A Fv binder for the RNA-binding protein KhpA

The site considered here on KhpA, an RNA-binding protein from Bacillaceae, poses a problem of mixed chemistry. Acidic and basic side chains lie among hydrophobic residues and exposed backbone, and a binder must make up for the water it strips from each polar group. All structures and effects on binding described here come from computation, not from experiment.

The target sequence, possibly one domain of the protein, is: MLKELVVTIARSLVDHPDDVDVQEEEVDGMTVFTLSVHEEDIGKVIGKSGRVANAIRNVLTAANRNQGKVRLNIAD

The starting antibody Fv is: VH: EVQLVESGGGLVQPGGSLRLSCAASGFSLNYGRINWVRQAPGKGLEWVSWIYIIVELIYYADSVKGRFTISRDNAKNSLSLQMNSLRDEDTAVYYCARLRKYVPPGREGVWGQGTTVTVSS VL: DIQMTQSPSSVSASVGDRVTITCRASQGILRFLAWYQQKPGKAPKFLIYAASKLASGVPSRFSGSGSGTDFTLTISSLQPEDFATYYCLQTFNETFTFGGGTKVEIK

Backbone model:
């Protein structure tokens, strides 16, 4: 499941893994994952120049195997 | 005691430049999106730009892209907005504000009182 | 870019009236929508985050609803201090957008 993949990745990136929450929803035929983390961990999941967030997005796109569009939004 | 204070507003001719500052007290500007939002006389709010210092991300509204540059000031815990090639439509009160995308604003979800920029012949 | 269409542009109402303000997004934004109140000569004040959740200290007569493209701010019983202009803000993508504002005038 893509949701569990986002949870697993986020928990390994953060200092407060018990605060990781992921909500999965559809918008206009696109699956959107909203990732919430501890306030001190937001920078860790975004990364400099958005590099970490984009890496997560790339993994999700590859794992979805052309089953439609997926998007990651970070709640901050 | 959490506060944002804008400064540097004034009168400038079209084509001119002006540099605004946003200074924070009681919290660090390094974390979160610090925004510039402007309001022309008698008009609504218009988002201009945000910077997220610690992740080195900056975004601009199309109306100012290429003319405005947001950056960290040499002074500790402050930001600058360098405004070049100013136009009449840039006349506004300029606010700096910490805006959140989805979570409650907390005590650091503050707005400054604004600084006025007038672009006039 | 996501456009935010806010209506009405103004409304005149009496103390005690129910006032409803709407915002429509040009595309789905889930619940990435906030509401702000601004009184003349003042900086905006945060009211609602995540489309429907009240910020701390905001009176319970304010409520927000909606998800996707259509959103409402409701004041259930208008008070004299609610005379202000109200703005929605989308934060779904990286370039934020305010609605055009709704001026609430007390009759």
């Amino acid at each position: 499941m893509l949701k569990e993949l986002v949870v697993t990745i986020a928990r390994s990136l953060v200092d407060h893994p018990d605060d990781v929450d992921v909500q999965e929803e559809e918008v206009d035929g696109m699956t959107v994952f909203t990732l919430s983390v501890h306030e001190e961990d937001i920078g860790k999941v975004i990364g400099k120049s958005g590099r970490v967030a984009n890496a997560i997005r790339n993994v999700l796109t590859a794992a979805n195997r052309n089953q439609g569009k997926v998007r990651l939004n970070i709640a901050d | 005691e959490v506060q944002l204070v804008e400064s540097g507003g004034g009168l400038v001719q079209p084509g001119g430049s002006l540099r605004l500052s946003c200074a924070a007290s009681g919290f660090s500007l390094n974390y979160g999106r610090i925004n510039w939002v402007r309001q022309a006389p008698g008009k609504g709010l218009e988002w201009v730009s945000w910077i997220y210092i610690i992740v080195e991300l900056i975004y601009y509204a199309d109306s100012v892209k290429g003319r405005f540059t947001i950056s960290r000031d040499n002074a500790k815990n402050s930001l600058s907005l360098q405004m070049n090639s100013l136009r009449d439509e840039d006349t506004a009160v300029y606010y700096c504000a910490r805006l959140r995308k989805y979570v409650p604003p907390g005590r650091e979800g503050v707005w400054g009182q604004g600084t006025t920029v007038t672009v006039s012949s | 870019d996501i456009q935010m269409t806010q209506s009405p542009s103004s409304v005149s109402a009496s103390v005690g009236d129910r006032v409803t303000i709407t915002c429509r997004a040009s595309q789905g934004i889930l619940r990435f929508l906030a509401w702000y109140q601004q009184k003349p000569g003042k900086a905006p004040k945060f009211l609602i985050y995540a489309a429907s959740k009240l910020a701390s200290g905001v009176p319970s007569r304010f409520s927000g609803s909606g998800s996707g493209t259509d959103f409402t701010l409701t004041i259930s019983s208008l008070q004299p201090e609610d005379f202000a202009t109200y703005y929605c803000l989308q934060t779904f993508n990286e370039t934020f957008t305010f609605g055009g504002g709704t001026k609430v005038e007390i009759k």

Numbering is sequential along each chain. Binder residues are marked heavy-chain or light-chain, and unmarked residues belong to the target. In the starting design, which is the first lead, CDR-H2 lies against the helix and loop running from I42 to S49. CDR-H1 and CDR-H3 meet the terminal D76, while the light chain covers strand residues including E25, V27, R71 and N73.

Relative to the current lead, light-chain N93D is predicted to bind about the same. This CDR-L3 asparagine only grazes R71, whereas aspartate forms a salt bridge with it. The cost of desolvating the charges may cancel their attraction, and the change is not kept.

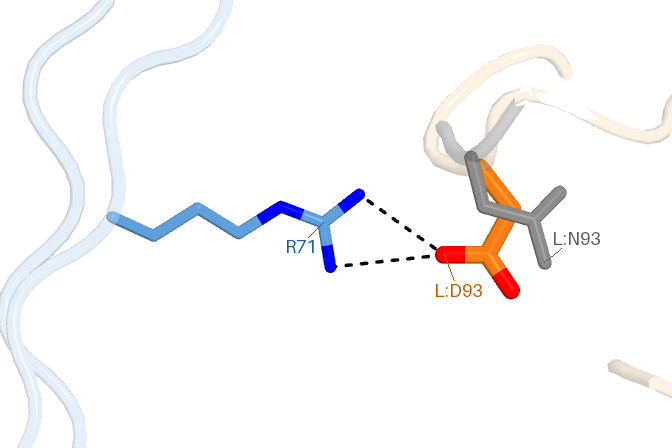
Light-chain N93D beside target R71, with the old side chain gray, the new one orange and the target residue blue. In every panel, a dashed line is a polar contact in that particular model; only those that persist from model to model count as bonds in the text.

If heavy-chain K101F and light-chain N93D were made together, predicted binding would be largely unaffected. In CDR-H3, the lysine's packing and backbone hydrogen bond with D76 dwindle to a marginal contact, and the aspartate finds no steady partner. The pose shifts and heavy-chain R100 pairs with E39, perhaps in compensation. Neither change is retained.

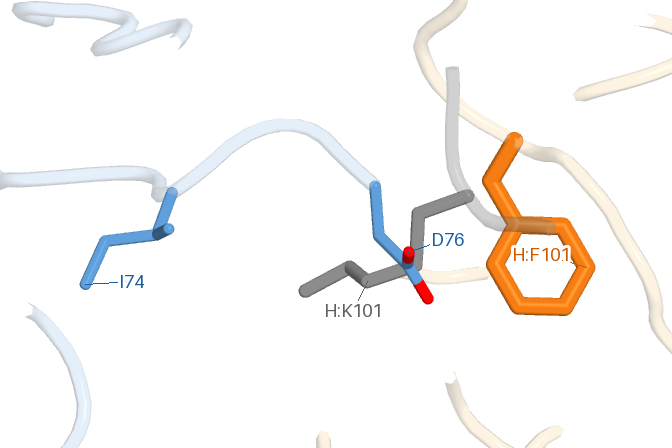
Heavy-chain K101F with target I74 and D76.

Assessed with heavy-chain R33D and Y102F, the binder is predicted to fall far below the current lead. The arginine pairs with D76 and the tyrosine rests on A75, but the candidate cannot be placed reliably, so its contacts are unknown. Repulsion between the new aspartate and D76 is plausible, although neither change is isolated. Both are dropped.

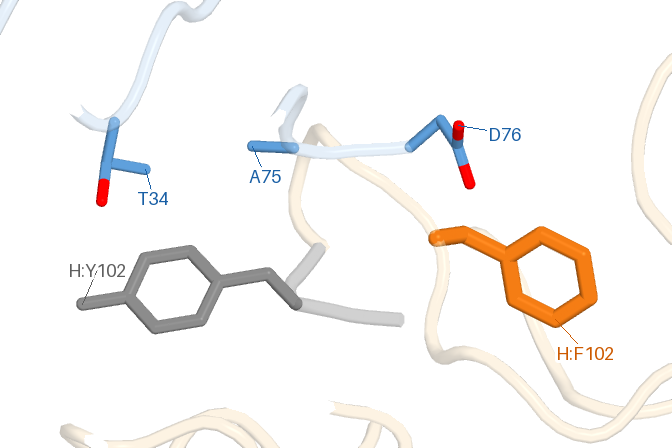
Heavy-chain Y102F, laid onto the earlier design's pose, with target T34, A75 and D76.

Against the current lead, light-chain Q27L with F32L is expected to bind similarly. In CDR-L1, the glutamine's faint contact with D28 disappears, and the ring lying on N73 gives way to a leucine that just reaches R71. The binder resettles, trading some heavy-chain contacts for others, such as light-chain L30 against R71. The lead stands.

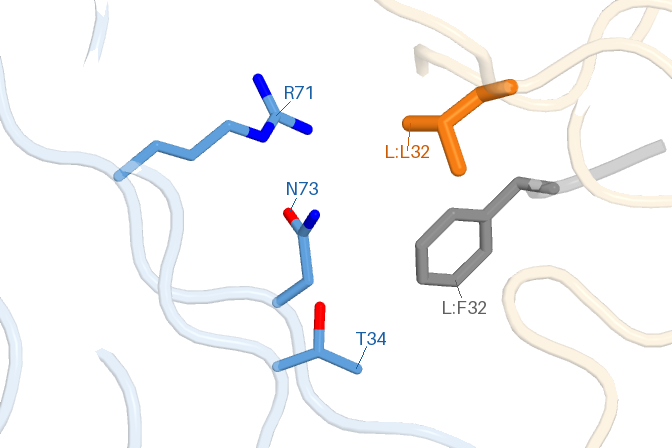
Light-chain F32L with target T34, R71 and N73.

If light-chain F92Y were made, modelled binding would hold level. Tyrosine preserves this CDR-L3 residue's packing and backbone hydrogen bond with R71 and adds another hydrogen bond to it. The pose shifts, however, and lost CDR-H3 packing on A75 and D76 may offset the gain. Phenylalanine stays.

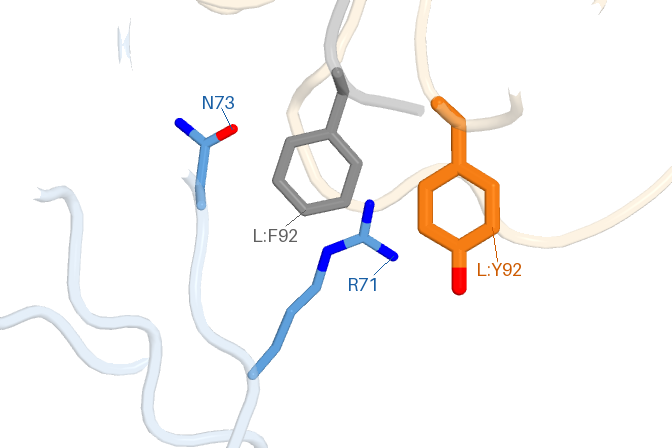
Light-chain F92Y with target R71 and N73.

With heavy-chain L57Q, the binder is computed to underperform the current lead. The CDR-H2 leucine sits against S49, while glutamine only skims S49 and G50. A flexible amide probably covers this loop less well than a nonpolar surface does, and the change is discarded.

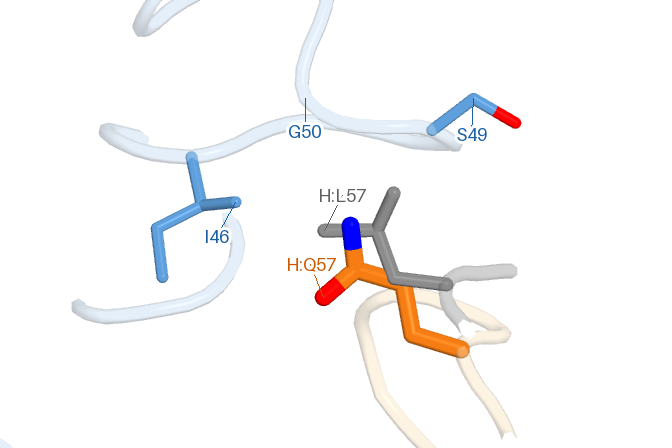
Heavy-chain L57Q with target I46, S49 and G50.

Relative to the current lead, heavy-chain R33Y with L57Q is predicted to bind worse. Glutamine does rest on S49 in this shifted pose, but the CDR-H1 tyrosine hardly reaches D76 and cannot replace the arginine's salt bridge. Because the glutamine is already unfavorable alone, the cost of losing that bridge is uncertain. Neither change is kept.

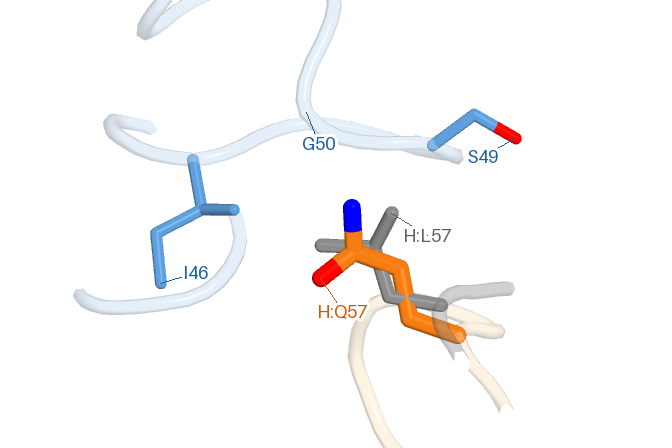
Heavy-chain L57Q near target I46, S49 and G50.

If heavy-chain E56D were made, binding would be expected to stay much the same. The shorter CDR-H2 acid stops packing against K48 but keeps the salt bridge, and the backbone of heavy-chain I54 gains a hydrogen bond to that lysine. The exchange appears even, and glutamate remains.

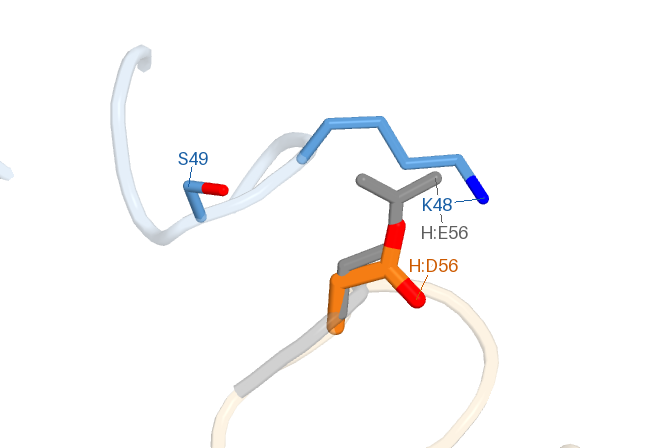
Heavy-chain E56D with target K48 and S49.

Assessed with heavy-chain V55N, the binder is predicted to trail the current lead. Valine in CDR-H2 fits against G43, I46 and G47. Asparagine keeps much of that packing and the backbone bond to S49, and adds hydrogen bonds to the backbones of G43 and G47, but heavy-chain Y52 loses its contact with I46. The new bonds may not repay the burial of an amide, and valine stays.

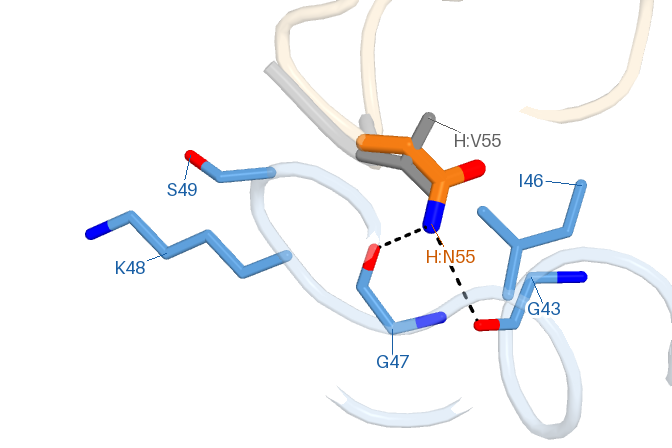
Heavy-chain V55N with target G43, I46, G47, K48 and S49.

Compared with the current lead, heavy-chain L57Y with L99Y is predicted to bind better. Where leucine covers only S49, heavy-chain Y57 spans I46, S49 and G50. A flat ring plausibly suits the backbone that glycine leaves exposed. In CDR-H3, heavy-chain Y99 just brushes D76, where its predecessor has no steady contact. This candidate cannot apportion the credit, and both changes enter the lead.

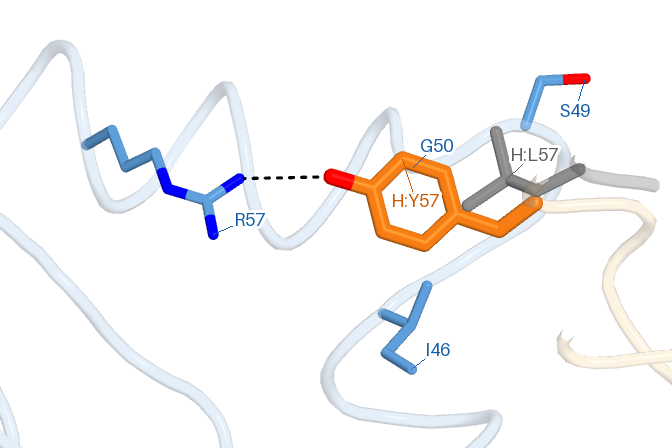
Heavy-chain L57Y with target I46, S49, G50 and R57.

If heavy-chain E56D were made in this new lead, computed binding would be essentially untouched. Glutamate here has only glancing contact with K48 and S49, and aspartate with S49 alone, so little seems to be at stake. The change is not adopted.

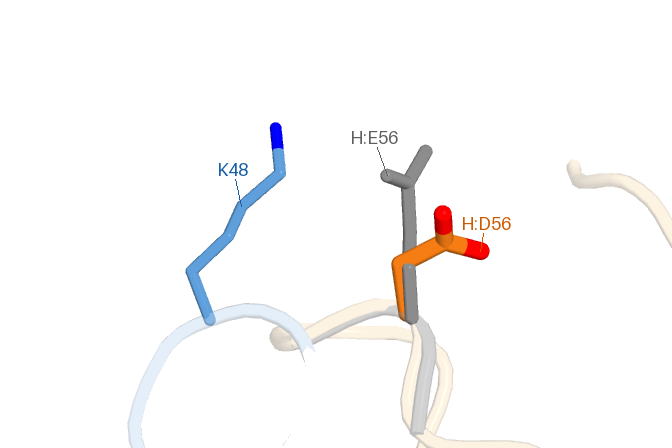
Heavy-chain E56D with target K48.

With the reversion heavy-chain Y57L, the binder is expected to underperform the current lead. Coverage of I46 and G50 is lost, leaving S49, and the pose shifts. Since heavy-chain Y99 is still present, this comparison isolates a contribution from heavy-chain Y57, which is retained.

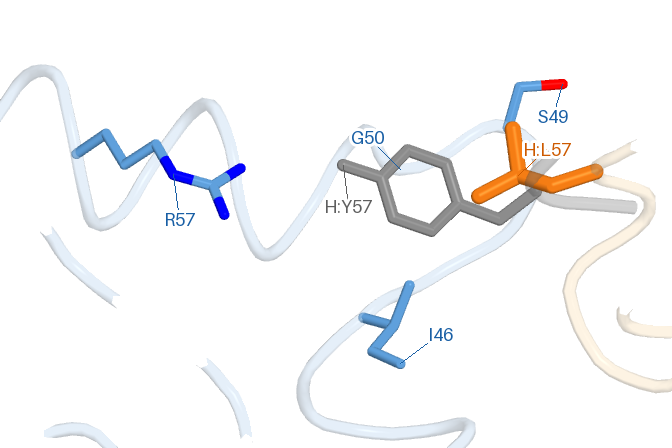
Heavy-chain Y57L with target I46, S49, G50 and R57.

Relative to the current lead, light-chain N93L is predicted to bind better. Asparagine scarcely meets R71, whereas leucine lies against R71 and N73 and its backbone hydrogen-bonds to N73. Light-chain E94 gains a salt bridge with R57, while light-chain F92 gives up its hold on R71 and its bond to N73. Given the neutral result with aspartate, this spot seems to reward covering the arginine's hydrocarbon stem more than pairing with its charge. The leucine joins the lead.

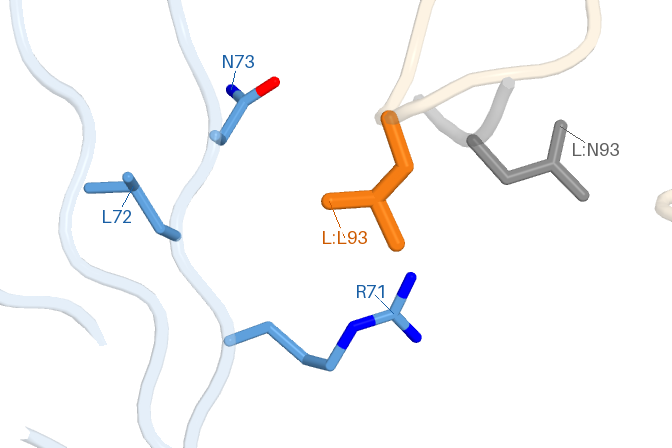
Light-chain N93L with target R71, L72 and N73.

If heavy-chain Y57L and light-chain L93D were made, predicted binding would be severely compromised. The first gives up I46, G50 and a hydrogen bond that the tyrosine now makes to R57. The second leaves R71 and N73 without finding another partner. Weakening two separate patches probably accounts for the size of the drop, and both changes are rejected.

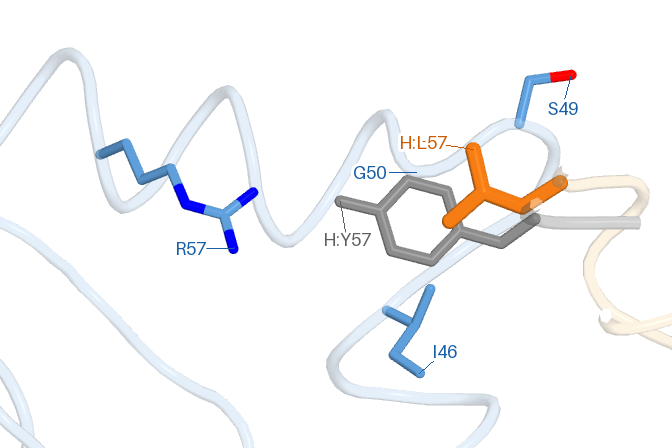
Heavy-chain Y57L near target I46, S49, G50 and R57.

Assessed with heavy-chain E56Y, the binder is modelled to perform like the current lead. Glutamate forms a salt bridge with K48 in this lead, and tyrosine replaces it with only a light touch on S49. The ion pair apparently contributes little, and the lead is unchanged.

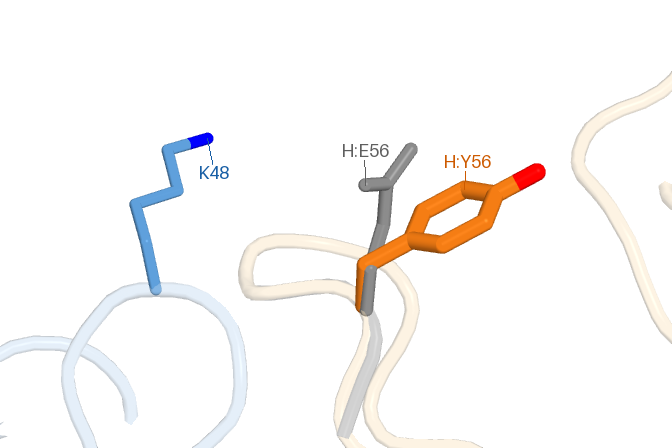
Heavy-chain E56Y with target K48.

Against the current lead, light-chain G28N is expected to bind worse. The CDR-L1 glycine hydrogen-bonds to D28 through its backbone. Asparagine leans on V27 instead, and light-chain L30 loses contact with V32. A side chain here may hinder the loop's close approach, and glycine is kept.

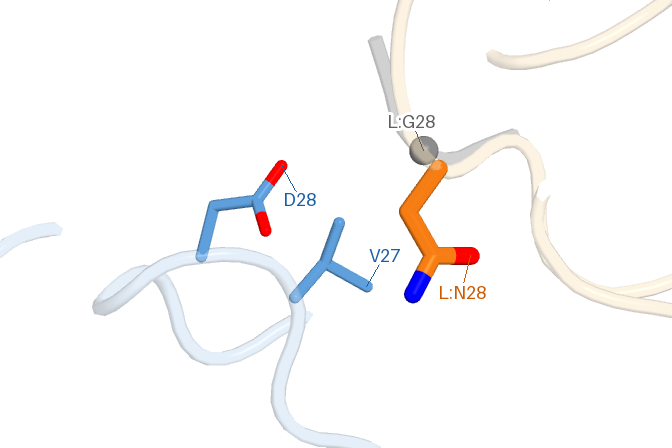
Light-chain G28N with target V27 and D28.

If heavy-chain K101F were made alone, predicted binding would improve. Lysine rests against D76, whereas phenylalanine covers A75 and makes a backbone-to-backbone hydrogen bond with D76. Heavy-chain Y102 gains packing on S36 and D76, and heavy-chain Y31 a hydrogen bond to E40. The ring may seat CDR-H3 better at the strand's end, but apparently only in a suitable context, since it brings no gain alongside light-chain N93D in the starting design. The change is carried forward.

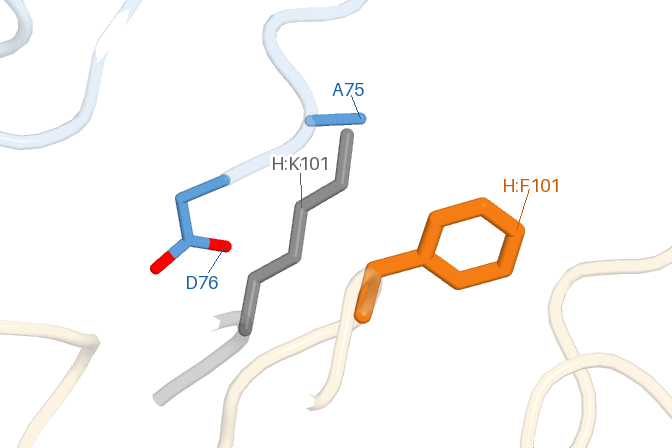
Heavy-chain K101F with target A75 and D76, the earlier binder laid onto the candidate's pose.

With heavy-chain E56N, the binder is predicted to match the current lead. The salt bridge with K48 gives way to slight contact with S49, again suggesting that this charge is dispensable. The change is not taken up.

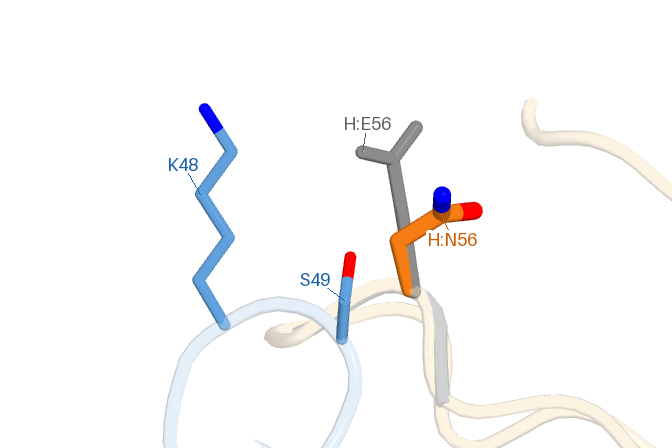
Heavy-chain E56N with target K48 and S49.

The best design overall carries heavy-chain L57Y, L99Y and K101F with light-chain N93L. Its interface is modelled with confidence, and it is predicted to bind far better than the starting design.

Its sequence is: VH: EVQLVESGGGLVQPGGSLRLSCAASGFSLNYGRINWVRQAPGKGLEWVSWIYIIVEYIYYADSVKGRFTISRDNAKNSLSLQMNSLRDEDTAVYYCARYRFYVPPGREGVWGQGTTVTVSS VL: DIQMTQSPSSVSASVGDRVTITCRASQGILRFLAWYQQKPGKAPKFLIYAASKLASGVPSRFSGSGSGTDFTLTISSLQPEDFATYYCLQTFLETFTFGGGTKVEIK

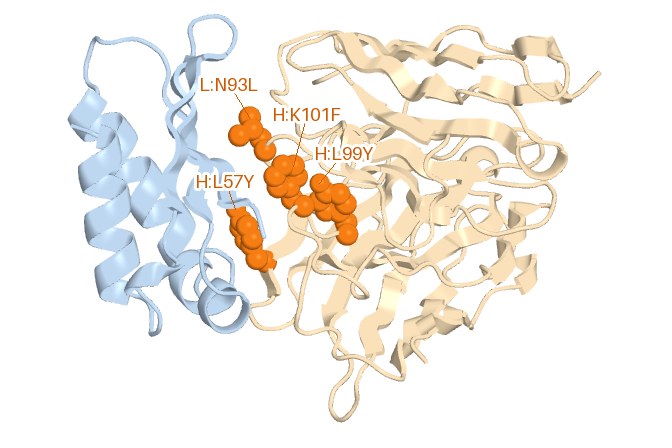
The whole final complex, with the target pale blue, the binder pale orange and the side chains that differ from the start as orange spheres.

Against this target, the predictions favor aromatic or nonpolar cover at three places: tyrosine at heavy-chain 57 across I46, S49 and G50, leucine at light-chain 93 along R71 and N73, and, with those in place, phenylalanine at heavy-chain 101 on A75. They also favor keeping a compact nonpolar valine at heavy-chain 55 and glycine at light-chain 28. Arginine at heavy-chain 33, paired with D76, seems worth preserving, although it is never changed alone, and the value of heavy-chain Y99 is unresolved.

The predictions disfavor polar amides at heavy-chain 55 and 57 and light-chain 28, and give no support to an acid at light-chain 93 or heavy-chain 33. Heavy-chain 56 tolerates every replacement tried. Although the site is rich in charges, an added salt bridge or hydrogen bond does not by itself promise better predicted binding, especially when packing is lost elsewhere.